A lysine projects from a helix of the target, a DUF1904 family protein from Spiroplasma, offering an antibody both a charged tip and a long hydrocarbon stem to lie against. All structures and outcomes here are computed, and none has been confirmed by experiment.

Target sequence: MPIFSFRGVPEEKVREYYNKVDEIGKLINANVKKIVFWFEPYKLIGDSRQENAILVKVDWIGRPLKQELLAKHIQENFSNYSDNIYVQFNEVNNFLYLNGVCVG

Starting antibody Fv: VH: QVQLQQSGPRLVRPSQTLSLTCAISGDSVTNSVRGWNWIRQSPSRGLEWLGYTFYIGRWHNDYAVSVKSRITVNPDTSRNQFTLQLNSVTPEDTALYYCARIRTSSRLDYWGQGTLVTVSS VL: QSALTQPASVSGSPGQSITISCTGTSSEPEFEMDASWYQQHPDKAPKVLLYYTDIRASGVSSRFSGSKSGNTASLTISGLQAEDQADYHCSSWTRKYSLVFGGGTKLTVL

Computed backbone of the complex, before any changes:
């Protein structure tokens, strides 16, 4: 289950990007019904040169040949909103449990 | 409404290139939530996915490891079709070849009629 | 040889339920094991029945249902009918971006 977490971008822009979820699923060969977006209303604490920075974190079981393609897709979608778009991939195992049952 | 129509030769000699064409009606080869696949079927191997092409900002391909060194799947946007090229064929490549549309990454929902290709001297 | 293992054949009588399994190898787990299922009658192209484990394709009878447990997907056909006699194929994407089909299962309706 690819889990996307969005920081530094308004909720409405995250919702607009989710309208492309079928395209994202095609790009990374993922089950669209298992692609999850979390909007995280966090504030960046740091250097003013990182003003308007966007951080997108992707927790997934890993798709090494697709990660650069997805990072570019995210960048292109948010490029008019920020000059500093970070995309970080976190590889997780497939031991995802729903209501006590491993659903992978 | 969506139809995939195959064409191409049914006999190919060993070491030559197998070329097949799949024409699309009722959809566009550039639709970003579609993938355009070649699949073959034989008694010994069953159904075998060979590869596909798709368009998201640019053209992308993925190919099965077993044929990756010999295969190319190319779109033709002006004719709304896509092609299979399989180089250096052997009798092991004798099979019924299908083109098929995949929707997102979920389902092969439209298939061509099939082309039986024999690789023989 | 397939990374997805299906029984070679199953049989049932009209009105009964049968289940066809599709199991991935343990050496390299399939991505989410979100199987699709295809029905193929003789001399015809395969036709999609289910995708994403349990979602029926448009126009597919509710007699066809899907489930998953661990690395095994299952197709269940209830209320068997003569026209259900066909080959059934599962498929799933691998972690290496290949679409893989199971070896196929011949269903005989007796």

Numbering is sequential along each chain. Binder residues carry VH or VL, and unprefixed residues belong to the target. The lysine is K26, initially flanked by VH Y52, VH F54 and VH I56. Each design modifies the incumbent, the best design so far.

## Design 1

VH S105M + VL D34G + VL Y52I, placed in the starting antibody, shifts predicted binding very unfavorably. The original serine hydrogen-bonds to G25 and N29, the aspartate pairs with K34, and the tyrosine covers N31 through K33. The replacements remove polar groups from a polar surface, a plausible cost, but the variant cannot be placed reliably.

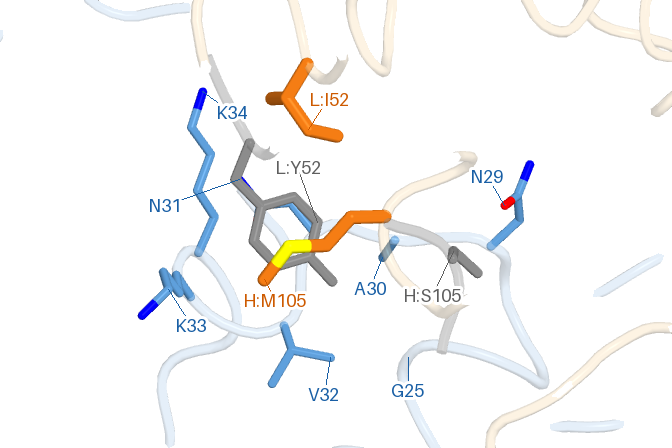
VH S105M and VL Y52I near G25, N29 and K33, with old side chains gray, new ones orange and target residues blue. Only one of the repeated predictions is pictured each time, with dashes for its possible hydrogen bonds; some don't hold up in repeat predictions, and the text doesn't count them.

## Design 2

In the VH I56V + VL W93S variant, predicted recognition is far poorer than in the incumbent. VH I56 rests against E23, K26 and L27, and VL W93 against N29. Both swaps shrink side chains and may leave gaps, though no dependable model shows this.

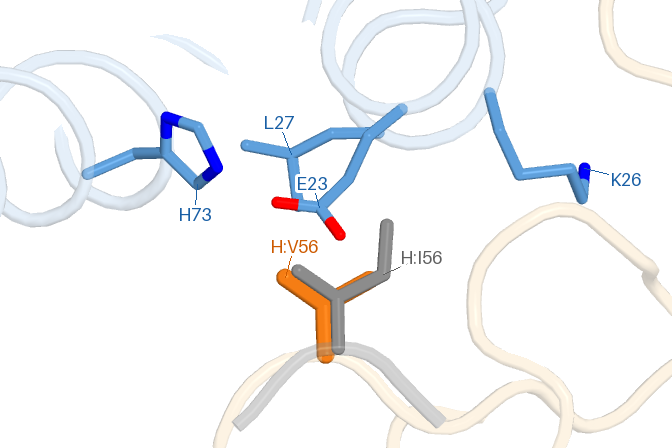
VH I56V overlaid on the earlier pose, near E23, K26 and L27.

## Design 3

Following VH Y52W + VL E32F, the target is expected to be bound far worse. Tryptophan lacks the hydroxyl that bonds to K26 and N29, and phenylalanine cannot keep the glutamate's salt bridge with R63. Added bulk or lost charge could be responsible, but the new geometry is uncertain.

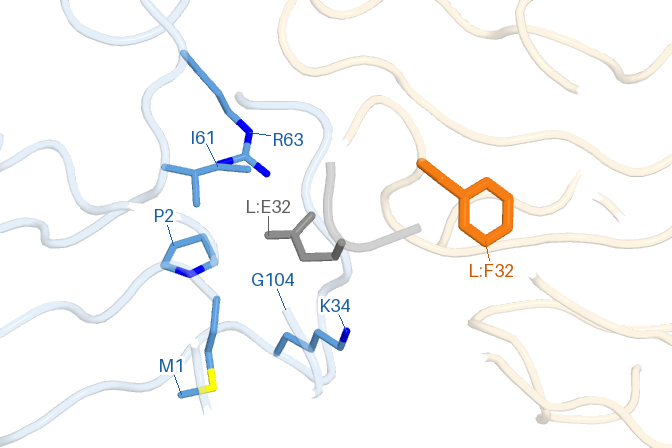
VL E32F overlaid on the earlier pose, near M1 and R63.

## Design 4

VL D34Y + VL W93S shifts predicted binding sharply for the worse. Gone are the carboxylate that engages N31 and K34 and the ring that covers N29, and no trustworthy pose emerges. VL W93S has now accompanied two large losses, though never alone.

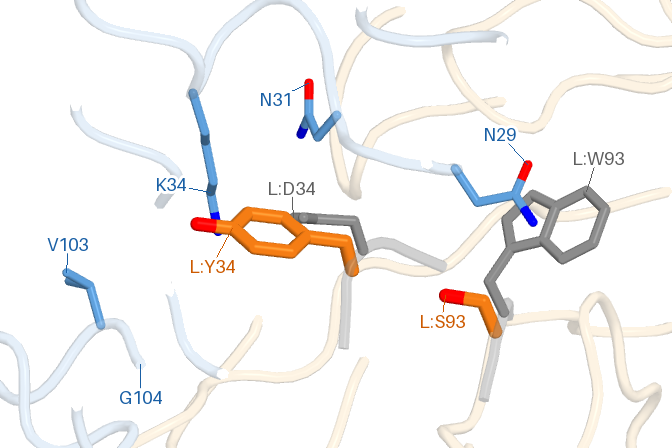
VL D34Y and VL W93S overlaid on the earlier pose, near N29, N31 and K34.

## Design 5

In the VH Y52N + VH G57S + VL F31Y variant, predicted recognition is greatly improved, making it the incumbent. VH N52 gives up the tyrosine's hydrogen bonds and only grazes K26, while VH D62 gains a bond to N29. VH S57 and VL Y31 merely brush E76 and N94. The smaller asparagine may relieve crowding around K26, but the contacts do not readily explain so large a gain.

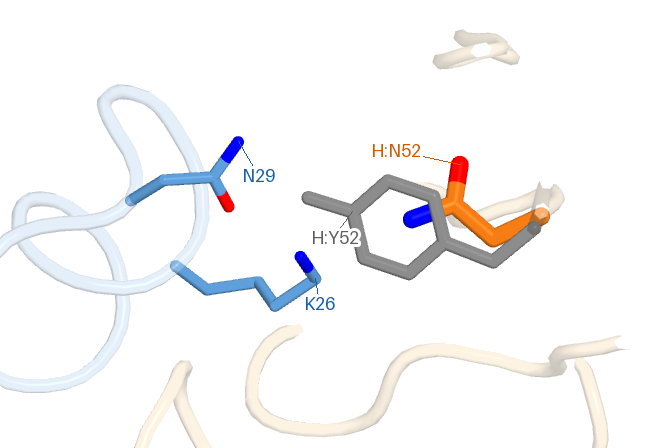
VH Y52N beside K26 and N29.

## Design 6

Following VH H60W + VL I55S, modelled binding is far weaker. Tryptophan sits more fully against L69 than histidine does, and serine replaces packing on K33 with a hydrogen bond. Elsewhere, VH D62 loses its bond to N29, and VL Y52 its bond to the V32 backbone. These losses may outweigh the local gains.

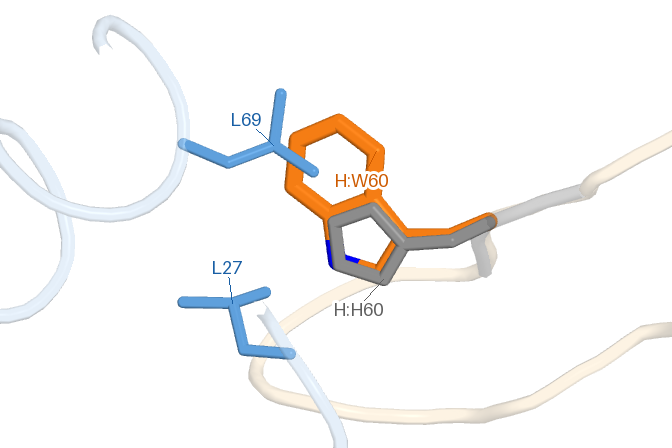
VH H60W beside L27 and L69.

## Design 7

VH F54E + VH T104Q + VL R95T moves predicted binding far below the incumbent's. Beforehand, the phenylalanine lies on K26 and L27, the threonine fits against D22 and V32, and the arginine pairs with E91. Burying a charge beside L27 could be costly, but the variant has no reliable structure to check.

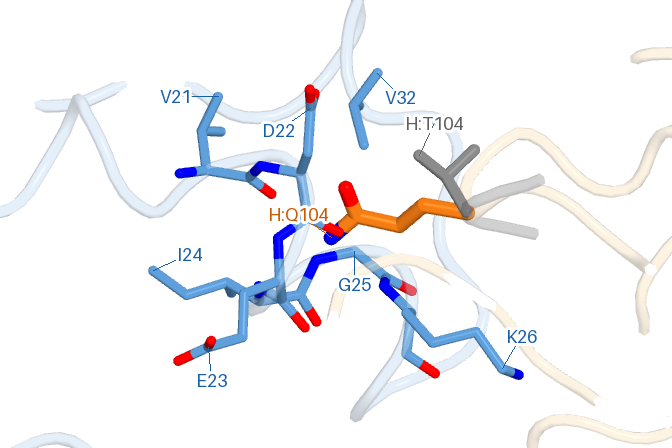
VH T104Q overlaid on the earlier pose, near D22, K26 and V32.

## Design 8

In the VH R103Y + VL Y97G variant, predicted recognition improves, and both swaps carry forward. Neither outgoing residue holds a steady contact in the incumbent. VH Y103 now skims D22, VL G97 skims N29 and R63, and VH S105 loses its bond to G25. The contacts leave this gain unexplained.

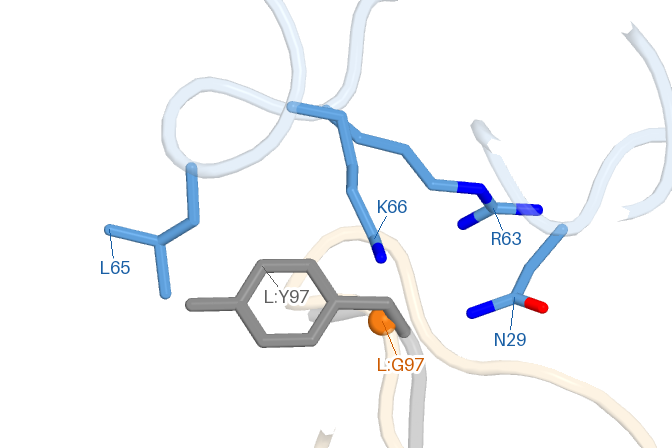
VL Y97G near N29, R63, L65 and K66.

## Design 9

Following VH I56E + VL Y52L, the target is expected to be bound far worse, and the pose becomes uncertain. The glutamate would bring negative charge to where isoleucine touches acidic E23 and nonpolar L27. Leucine also lacks the tyrosine hydroxyl that bonds to the V32 backbone. Either swap could hurt.

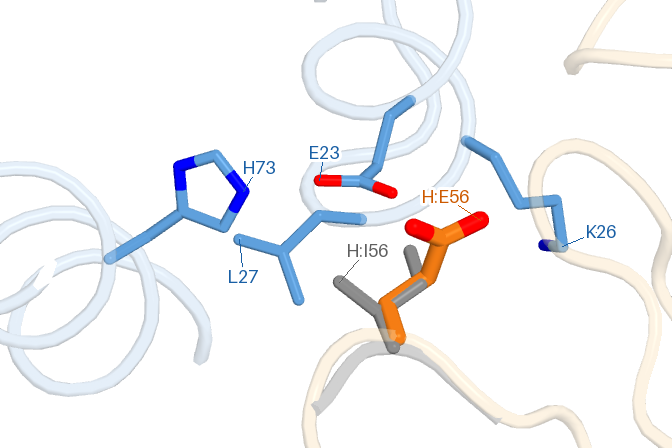
VH I56E overlaid on the earlier pose, near E23, K26 and L27.

## Design 10

VH R34E + VL R95Y + VL G97E leaves predicted binding about where it was, so the incumbent stays. VL Y95 trades the arginine's backbone bonds and E91 salt bridge for packing against I61. VL E97 lies along R63, L65 and K66, bonding to the L65 backbone. VH position 34 stays marginal, while VH R58 loses its pairing with E76. Gains and losses may cancel.

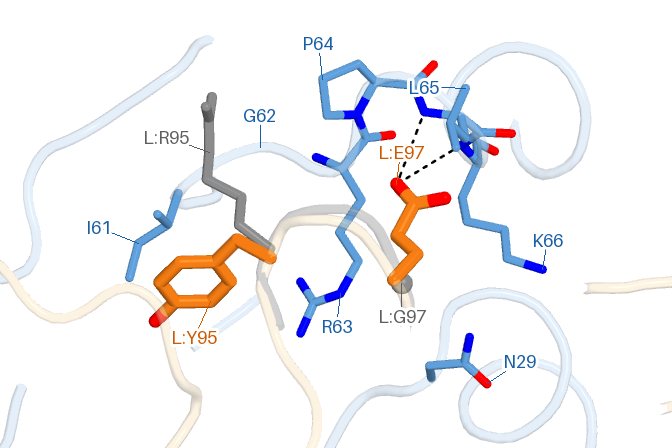
VL R95Y and VL G97E near I61, R63, L65 and K66.

## Design 11

In the VL D34E + VL Y52T + VL T94E variant, predicted recognition is far poorer. VL E34 keeps the charge yet loses the N31 hydrogen bond and K34 salt bridge, suggesting that length matters here. VL T52 hardly reaches the surface the tyrosine covers, and VL E94 loses a backbone bond to R63.

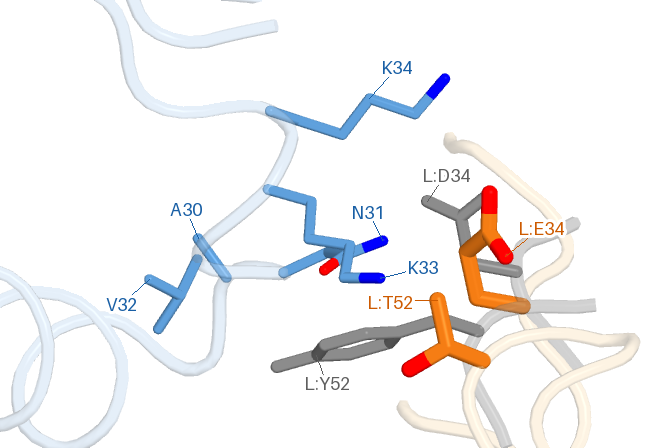
VL D34E and VL Y52T near N31, V32, K33 and K34.

## Design 12

Following VH F54K + VH T104W, computed binding is far worse. Lysine would put positive charge beside K26 in place of a ring, and tryptophan may not fit the threonine's space by D22 and V32. Without a credible pose, both remain inferences.

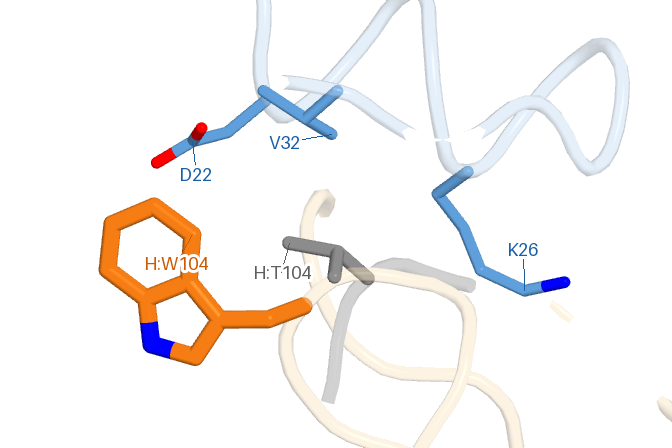
VH T104W overlaid on the earlier pose, near D22, K26 and V32.

## Design 13

VL R95L + VL G97D shifts predicted binding favorably, giving a new incumbent. Leucine forgoes the E91 salt bridge and nestles against I61 and R63. Aspartate hydrogen-bonds to N29 and lies against K66, whose positive charge should suit it. VH T104 also gains bonds to the D22 and K26 backbone, so the benefit may extend across both chains.

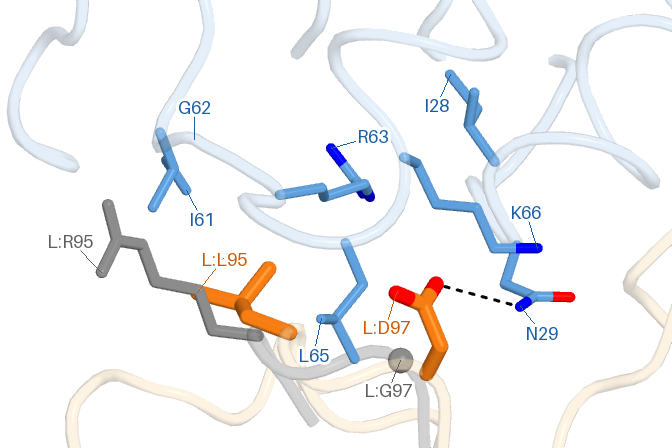
VL R95L and VL G97D near N29, I61, R63 and K66.

## Design 14

In the VH F54D + VL D34S + VL D97E variant, predicted recognition is far poorer and the pose moves. VH D54 loses the ring's packing on K26 and L27. VL S34 still bonds to N31 but cannot form the K34 salt bridge, and VL E97 only brushes N29. The damage appears to be spread across the site.

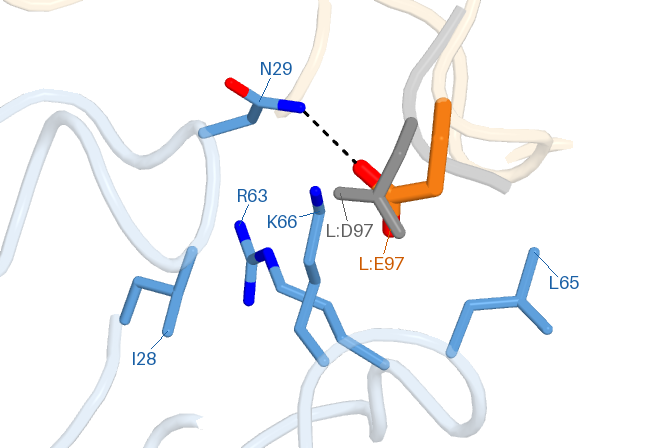
VL D97E near N29 and K66.

## Design 15

Following VH V33Y + VL D97Q, the target is expected to be bound worse than by the incumbent. Tyrosine extends the valine's D22 contact to E23, while glutamine keeps the N29 bond and adds one to the I28 backbone. However, VH T104 loses its bonds to D22 and K26, so the larger side chains may disturb the fit nearby.

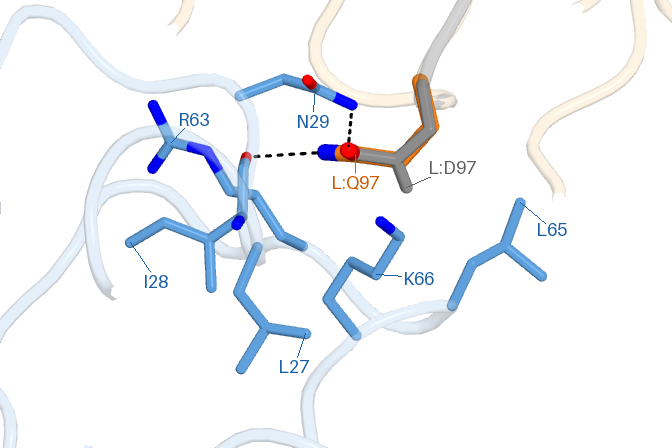
VL D97Q near I28, N29, L65 and K66.

## Design 16

VH F54I + VL E32D, placed in the incumbent, shifts predicted binding unfavorably. Isoleucine keeps contact with K26 but not L27, and VH I102 no longer rests on K26. VL D32 gains a salt bridge with K34, and the first VH loop gains backbone bonds to K26. These apparently fail to repay the lost packing.

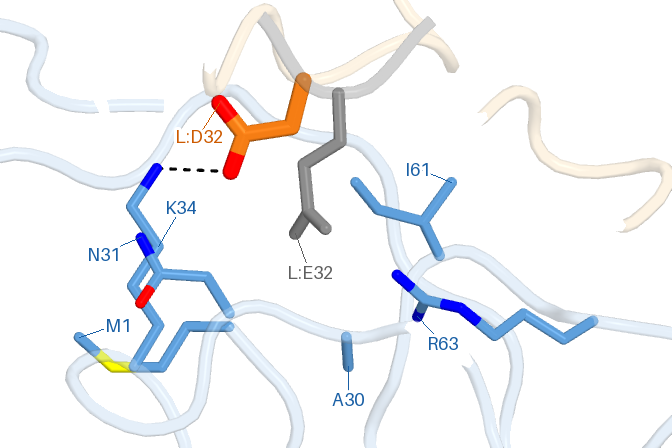
VL E32D near M1, K34 and R63.

## The overall best

Design 13 ranks highest, with predicted binding far better than at the start. It carries VH Y52N + VH G57S + VH R103Y + VL F31Y + VL R95L + VL Y97D.

Final sequence: VH: QVQLQQSGPRLVRPSQTLSLTCAISGDSVTNSVRGWNWIRQSPSRGLEWLGNTFYISRWHNDYAVSVKSRITVNPDTSRNQFTLQLNSVTPEDTALYYCARIYTSSRLDYWGQGTLVTVSS VL: QSALTQPASVSGSPGQSITISCTGTSSEPEYEMDASWYQQHPDKAPKVLLYYTDIRASGVSSRFSGSKSGNTASLTISGLQAEDQADYHCSSWTLKDSLVFGGGTKLTVL

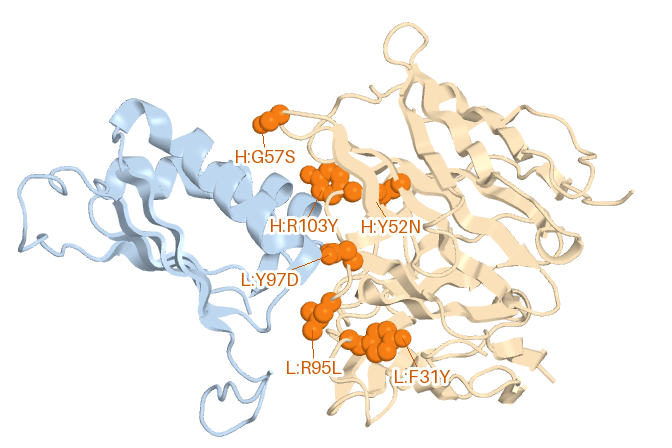
The final complex, with the target pale blue, the binder pale orange and side chains that differ from the start as orange spheres.

## What the target wants

Because the swaps come in groups, preferences at single positions are inferred. Around K26 and L27, the predictions favor nonpolar cover from aromatic VH F54 and branched VH I56, with asparagine rather than a large ring at VH position 52. Compact, polar VH T104 and VH S105 suit the nearby target backbone.

At N29, the favored design combines the ring of VL W93 with hydrogen bonds from VH D62 and VL D97, both also beside K66. The stretch from N31 to K34 appears to want the short acid VL D34, the ring and hydroxyl of VL Y52, and nonpolar VL I55. VL positions 95 and 97 are more permissive, with leucine and aspartate the best pair tried.

The predictions argue against charge at VH positions 54 and 56, bulk at VH position 104, and replacing VL D34, VL Y52 or VL W93. They favor preserving the existing fit over adding contacts at its expense.